# Interface changes in a nanobody designed against a DUF5655 protein

The target was the DUF5655 domain-containing protein from Eubacteriales.

Target sequence: MTDDELLFFDSMPQMLPIYEAFCQGLADRGLAFTAKVSRTQISLRNRYVFAAVSLPWRKVKGWPEEYLLVSLGLSYHKESPRVAVATEPYPNRWTHHILLTTSKEVDAELLDWTEEAYRFALIK

Starting nanobody, numbered sequentially along the chain: QVQLVESGGGLVQAGGSLRLSCAASGFTDDDLHMGWYRQAPGKQRELVAAILDEDDTAYADFVKGRFTISRGNAKNTVYLQMNSLSVEDTAVYYCATNEDFDDVYGGPMYWGQGTQVTVSS

This is the structural model for those sequences.
């Protein structure tokens, strides 16, 4: 965990444990990556960016006030009630946004989806 | 302040070529997701090409191999090489970028002023 990653959570420190659980889950699966902190997100990269996390920056109707947003890049539209929003900003590039409010939500299903995004980024 | 500056537009005869350039400045991130969009009179703005991460590119179907997006040595510069131009390619071409990896609403948050491309028959 870098100093930049810690500083990213200064505005909402209760979300840091969720990010730590997410990163630990990837590490437990042997998925090596680098994290890059920007003003608005932390992007996770192998050959390419496969996932990002972000904090709330505006109110969205029906969303909790506090959450960690996990964004996963896939070549297809994954349908699940856990996907709060999915967009296709570029052909065959789907971004899926998942809202996490507790570290227990970093479960096998989420880590499976993230590993899928990880492997897509390696071969694209 | 963040800024995107397009250049390279102009008048060209059908079958000709143009190379558009876009320079980004004022961004804190050095590997921006950048793209080209176009808008013809009376039409909605549409994707032409994008360069995601380093060499990951995407093209609209109508490009059909005629255009190539590339990144310059400086990661904040992109080019659009447009070959085999036709009258249907006449539009204002915009450079656009997003500091986030695909924000919640999709699509770019920052836009340039645009550069006119006019293809004469």
């Amino acid at each position: 965990m870098t100093d930049d990653e810690l500083l990213f959570f200064d505005s909402m420190p209760q979300m840091l444990p969720i990010y730590e659980a997410f990163c630990q889950g990837l590490a437990d699966r042997g998925l090596a990556f680098t994290a890059k902190v920007s003003r608005t997100q932390i992007s996770l990269r192998n050959r390419y960016v496969f996932a990002a996390v972000s904090l709330p920056w505006r109110k969205v109707k029906g969303w909790p006030e506090e959450y960690l947003l996990v964004s996963l890049g896939l070549s297809y539209h994954k349908e699940s009630p856990r996907v709060a929003v999915a967009t296709e900003p570029y052909p065959n590039r789907w971004t899926h946004h998942i809202l996490l409010t507790t570290s227990k939500e970093v479960d096998a299903e989420l880590l499976d989806w993230t590993e899928e995004a990880y492997r897509f980024a390696l071969i694209k | 302040q963040v800024q995107l500056v397009e250049s390279g537009g102009g008048l060209v005869q059908a079958g000709g070529s143009l190379r558009l350039s876009c320079a980004a400045s004022g961004f804190t991130d050095d590997d921006l997701h950048m793209g080209w969009y176009r808008q013809a009179p009376g039409k909605q703005r549409e994707l032409v090409a994008a360069i995601l991460d380093e060499d990951d590119t995407a093209y609209a179907d109508f490009v059909k191999g005629r255009f190539t997006i590339s990144r310059g040595n400086a990661k904040n510069t992109v080019y659009l090489q447009m070959n085999s131009l036709s009258v249907e390619d006449t539009a204002v071409y915009y450079c656009a970028t997003n500091e986030d990896f695909d924000d919640v609403y999709g699509g770019p948050m920052y836009w340039g002023q645009g550069t006119q491309v006019t293809v004469s028959s």

All structures of the complex were modeled, and the binding outcomes drawn from them are predictions, not measurements.

## H33R and D102S

Combining H33R in CDR1 with D102S in CDR3 was predicted to boost binding, and this variant became the incumbent. Neither original residue had held a consistent contact. R33 now rested against target Y90, while S102 grazed target Q41. Arginine's long, cationic side chain may suit the tyrosine ring, although the two contributions could not be separated.

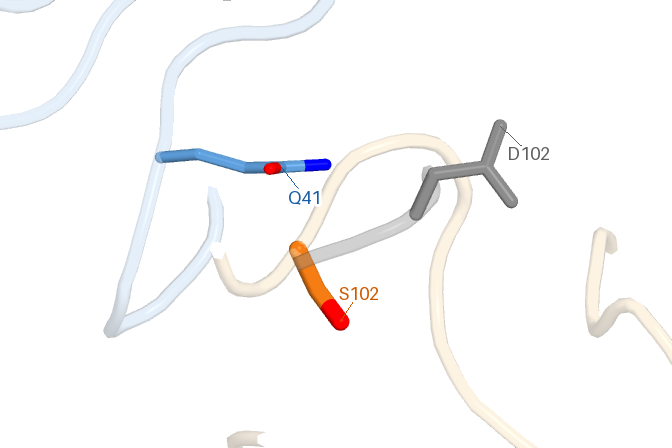
D102S near target Q41, with the old binder overlaid on the new pose, the old side chain gray, the new one orange and the target blue. Each close-up shows one of several predicted models, with close polar atoms joined by dashes; the text goes by what most predictions agree on, which may be fewer bonds.

## R33H and D53E

Predicted binding diminished when the reversion R33H was paired with D53E in CDR2, so the incumbent stayed. H33 only brushed target Y90. D53 had formed a salt bridge with target R45 and lain against Y48, whereas E53 packed against target V49 and hydrogen-bonded to its backbone. The charge was unchanged, suggesting that side-chain length mattered for the bridge.

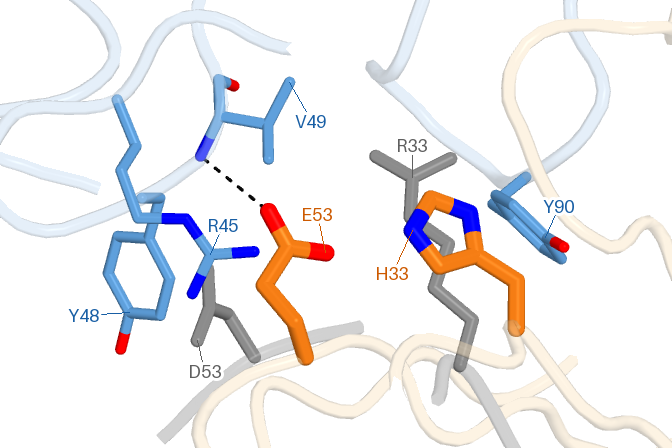
D53E and R33H with target R45, Y48, V49 and Y90.

## R33M and E99L

A variant carrying R33M and the CDR3 change E99L was predicted to diminish binding and was dropped. M33 preserved the packing against target Y90. Leucine, however, lacks a polar tip, and the hydrogen bonds from E99 to target S38 and T40 disappeared. Their loss was a plausible cost, as were contacts lost by neighboring binder D100.

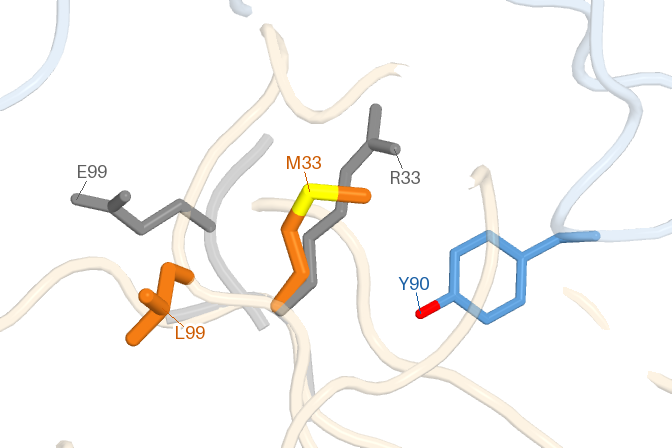
E99L and R33M with target Y90, the old binder overlaid on the new pose.

## A58Y, N98P and G107Y

Together, A58Y in CDR2 and N98P and G107Y in CDR3 diminished predicted binding, and none was retained. Y58 extended alanine's contact with target Y90 to P91 and R93, and Y107 reached target T87 and P89, which glycine had not. Yet the binder moved, separating its R33 from target Y90 and its E99 from target S38 and T40. These losses may have outweighed the added aromatic packing.

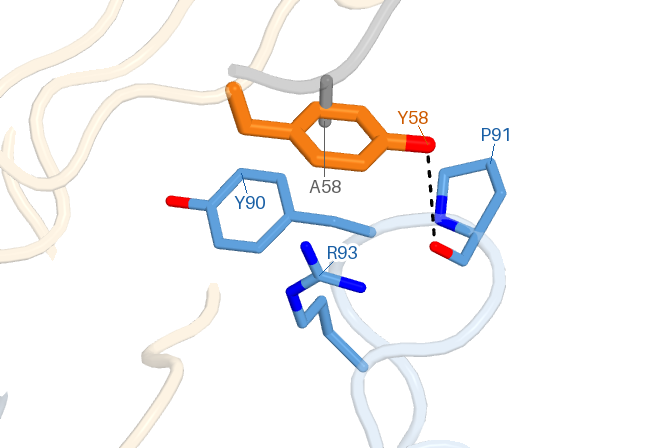
A58Y beside target Y90, P91 and R93.

## N98P

On its own, N98P was also predicted to diminish binding, leaving the incumbent in place. A faint contact with target Y90 vanished and the binder again shifted. Its V104 gained packing, but its D31 lost a salt bridge to target K36 and its E99 lost the bonds to target S38 and T40. Proline restricts the backbone and may have redirected CDR3 in this sequence background.

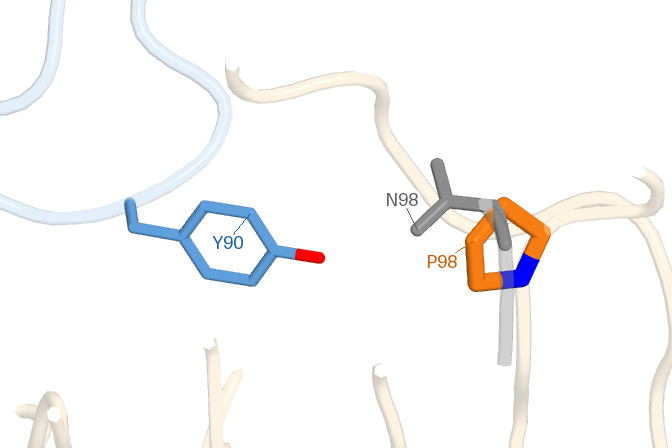
N98P near target Y90.

## E54F and F101V

The pairing of E54F in CDR2 with F101V in CDR3 was predicted to diminish binding sharply and was rejected. E54 had lacked a stable partner, but F101 had covered a strand surface comprising target V49, F50, A51, A52, S71, G73 and T95. Valine was perhaps too small for this largely nonpolar patch. The variant could not be placed reliably on the target, so its contacts were unknown.

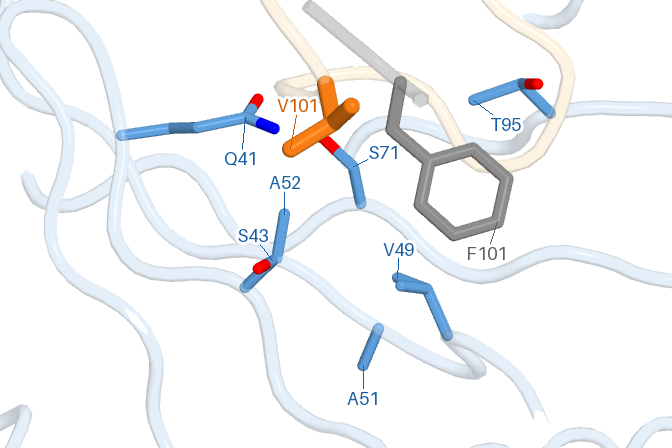
F101V overlaid on the earlier pose, with target Q41, S43, V49, A51, A52, S71 and T95.

## L52G, E54K and Y105D

L52G and E54K in CDR2, together with Y105D in CDR3, greatly diminished predicted binding, and the incumbent stood. L52 had lain against target Y90 and R93, and Y105 against target R58 and V60. No trustworthy arrangement emerged for the variant. Removing the leucine side chain or adding lysine near a basic surface could have hurt, but no single change could be blamed.

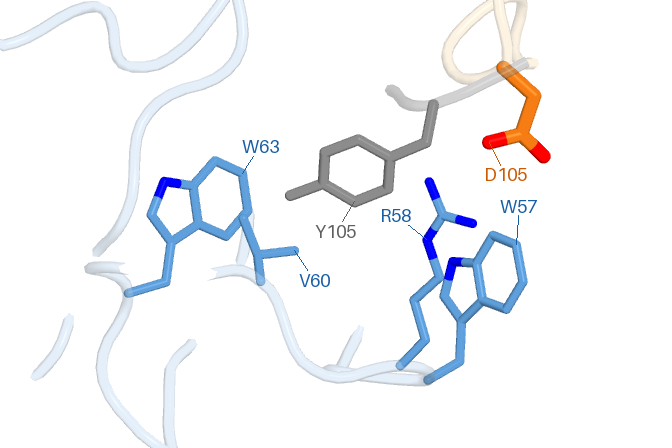
Y105D overlaid on the earlier pose, with target W57, R58, V60 and W63.

## L52I, Y105F and M109R

L52I, with Y105F and M109R in CDR3, was predicted to boost binding, and all three were carried forward. I52 kept leucine's contacts with target Y90 and R93, while F105 retained target V60 but left R58. Previously unengaged, position 109 now placed a positive charge near target R39. These contacts did not explain the gain. Adjustments elsewhere may have contributed: binder D53 bonded to the backbone of target V49, binder D100 bonded to target T40, and binder F101 reached target L72.

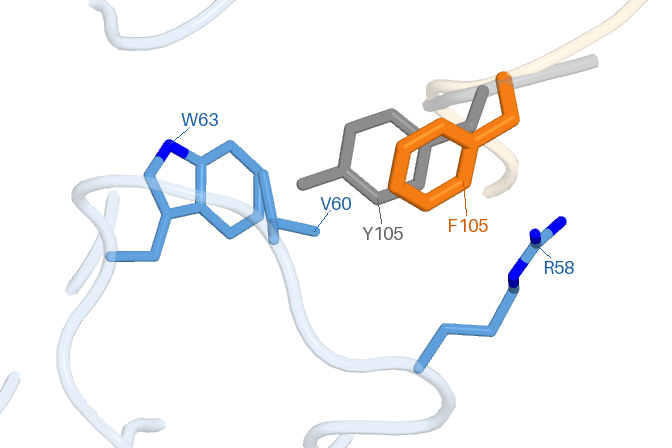
Y105F with target R58, V60 and W63.

## D53S and F101H

Introducing D53S and F101H diminished predicted binding, so both were discarded. Neutral S53 gave up the salt bridge to target R45 and only skimmed that residue and Y48. The more polar H101 lost phenylalanine's packing across the strands, making a backbone hydrogen bond to target Q41 instead. Either loss could have accounted for the result.

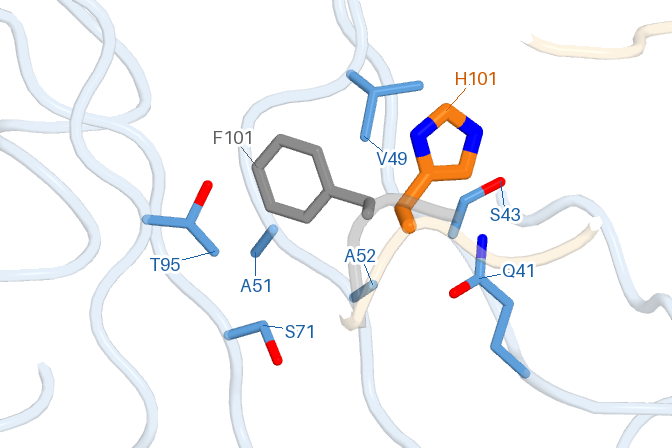
F101H with target Q41, S43, V49, A51, A52, S71 and T95.

## F101L and S102D

F101L with the reversion S102D was predicted to diminish binding and did not displace the incumbent. L101 still met target V49, A51, A52 and S71, but no longer F50, L72 or G73. D102 exchanged serine's hydrogen bonds to target Q41 for contacts with T87, P89 and H97. Leucine's smaller footprint was one possible cause, and the relocation of residue 102 another.

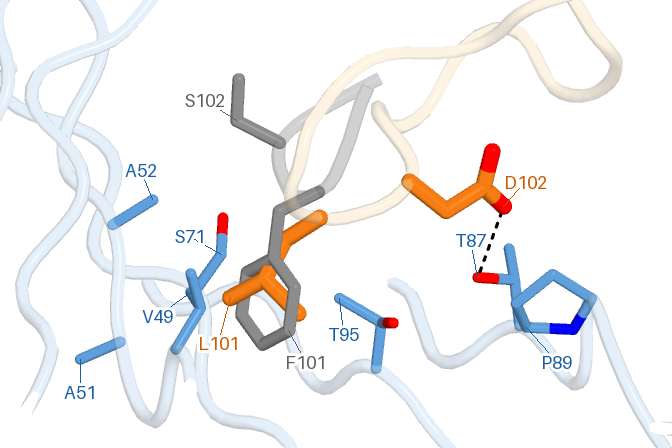
F101L and S102D with target V49, A51, A52, S71, T87, P89 and T95.

## I52L and A58Y

When I52L accompanied A58Y, predicted binding diminished severely, and the variant was set aside. L52 held target Y90 but lost R93, while position 58 moved from target Y90 to P91. Binder D53 and D100 also lost hydrogen bonds, and binder R33 approached the like-charged target K124. The two CDR2 changes may have fitted poorly together, though the size of the effect was not clearly explained.

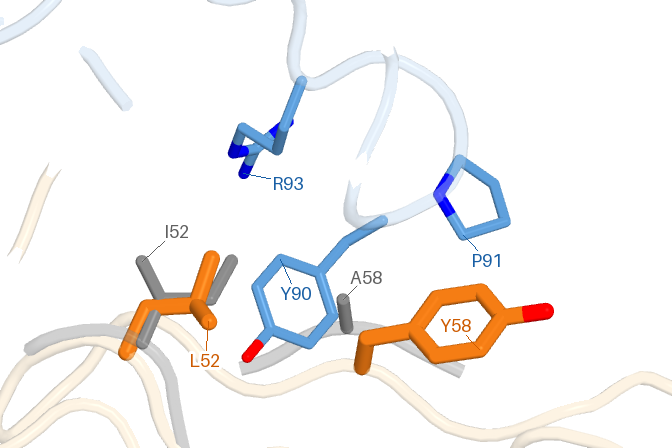
I52L and A58Y with target Y90, P91 and R93.

## F105E

The single change F105E was predicted to boost binding and entered the incumbent. Phenylalanine's packing against target V60 gave way to a salt bridge with target R58. Pairing with that positive charge was apparently worth more than the nonpolar contact. The earlier variant containing Y105D may therefore have suffered from its other changes, or from aspartate's shorter reach.

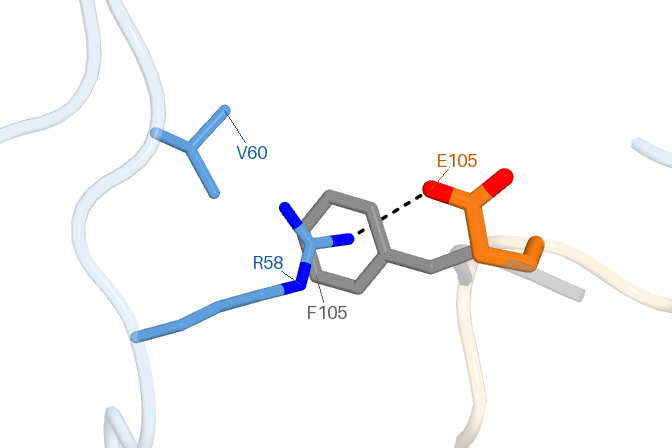
F105E beside target R58 and V60.

## A50R

A50R in CDR2 was predicted to diminish binding drastically, and alanine was kept. A50 had sat against target Y90, whereas the arginine variant yielded no dependable model of the complex. There was probably too little room beside the ring for a long, charged side chain.

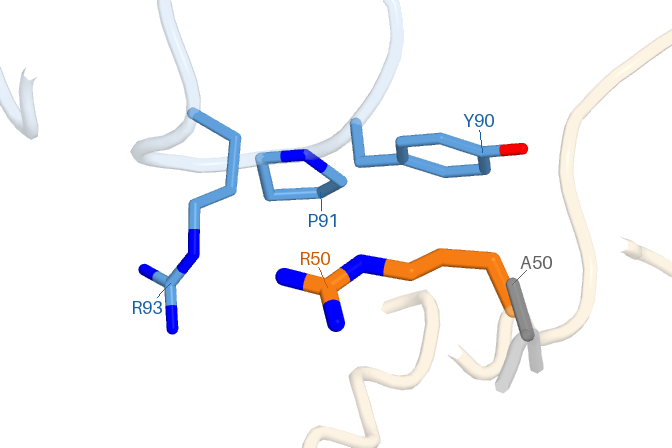
A50R with target Y90, P91 and R93.

## A58Y and N98P

Applied together, A58Y and N98P boosted predicted binding, and both were adopted. Y58 traded alanine's contact with target Y90 for P91, while P98, like asparagine, only grazed Y90. Binder R33 regained its packing against target Y90, and binder E99 settled against target T40, although binder R109 neared the like-charged target R58. Both changes had appeared in unfavorable variants, so their effect seemed to depend on the surrounding sequence, which now included I52, E105 and R109.

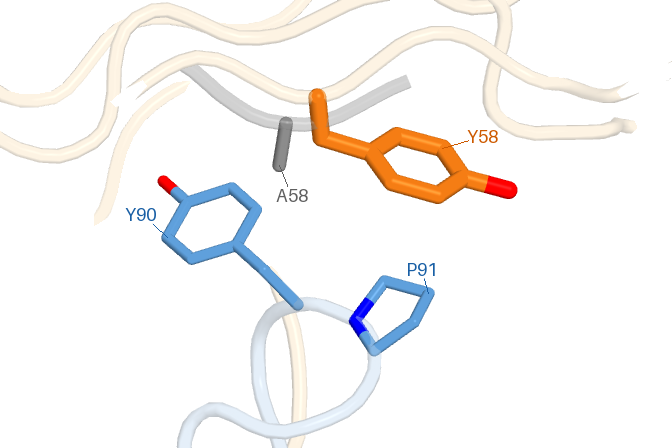
A58Y beside target Y90 and P91.

## A50V and F101S

With A50V in CDR2 and F101S in CDR3, predicted binding diminished steeply, and the incumbent was retained. A50 had rested on target Y90, and F101 had spanned target V49, F50, A51, A52, S71, L72 and T95. The variant's placement was too uncertain to assign new contacts. Branched valine may have crowded the tyrosine, and small, polar serine could hardly have covered the patch that phenylalanine did, but the two effects could not be told apart.

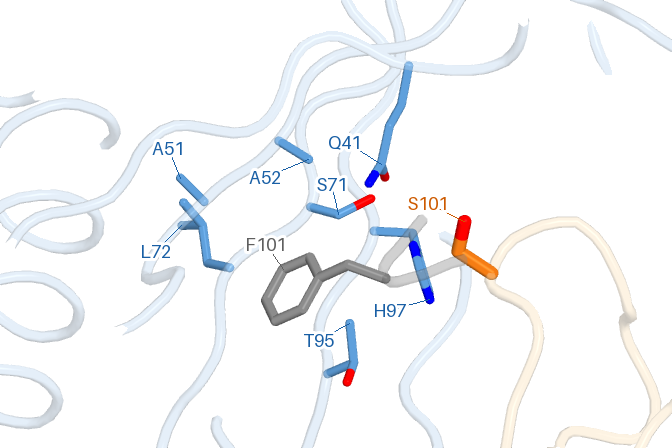
F101S overlaid on the earlier pose, with target Q41, A51, A52, S71, L72, T95 and H97.

## The resulting design

The best design carried H33R, L52I, A58Y, N98P, D102S, Y105E and M109R. Collectively these were predicted to boost binding greatly over the starting nanobody, and the interface was modeled with confidence.

Final sequence: QVQLVESGGGLVQAGGSLRLSCAASGFTDDDLRMGWYRQAPGKQRELVAAIIDEDDTYYADFVKGRFTISRGNAKNTVYLQMNSLSVEDTAVYYCATPEDFSDVEGGPRYWGQGTQVTVSS

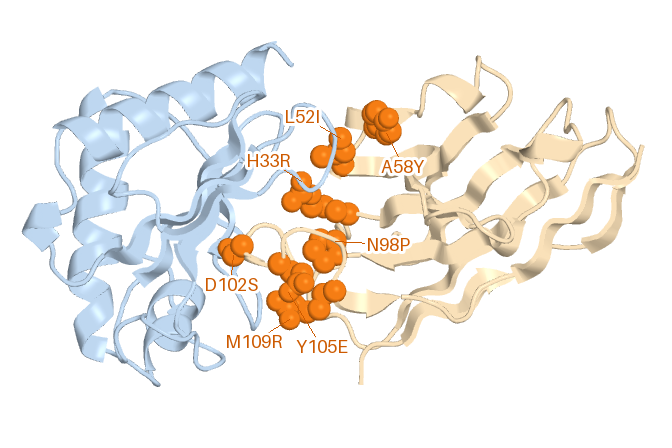
The final complex, with the target pale blue, the binder pale orange and side chains differing from the start as orange spheres.

## What the target asks of a binder

The predictions favored an acidic binder surface combined with close packing at two sites. Binder D29, D30 and D31 paired with target K36, and binder D31, D53, D55 and D56 between them engaged target R45, R47, R93 and K124. Glutamate was preferred to phenylalanine at binder position 105, although its bridge to target R58 was not evident in the final model.

At one packing site, binder F101 covered the target strands around V49, A52 and S71, with binder S102 hydrogen-bonding to target Q41 alongside. At the other, target Y90 was met by binder R33, a small A50 and a branched I52.

The models argued most directly against arginine at binder position 50. Every variant replacing binder F101, D53 or E99 also fared worse, though always with other changes present. Binder Y58 and P98 were favored only as a pair in the later background, and should not be assumed to help elsewhere.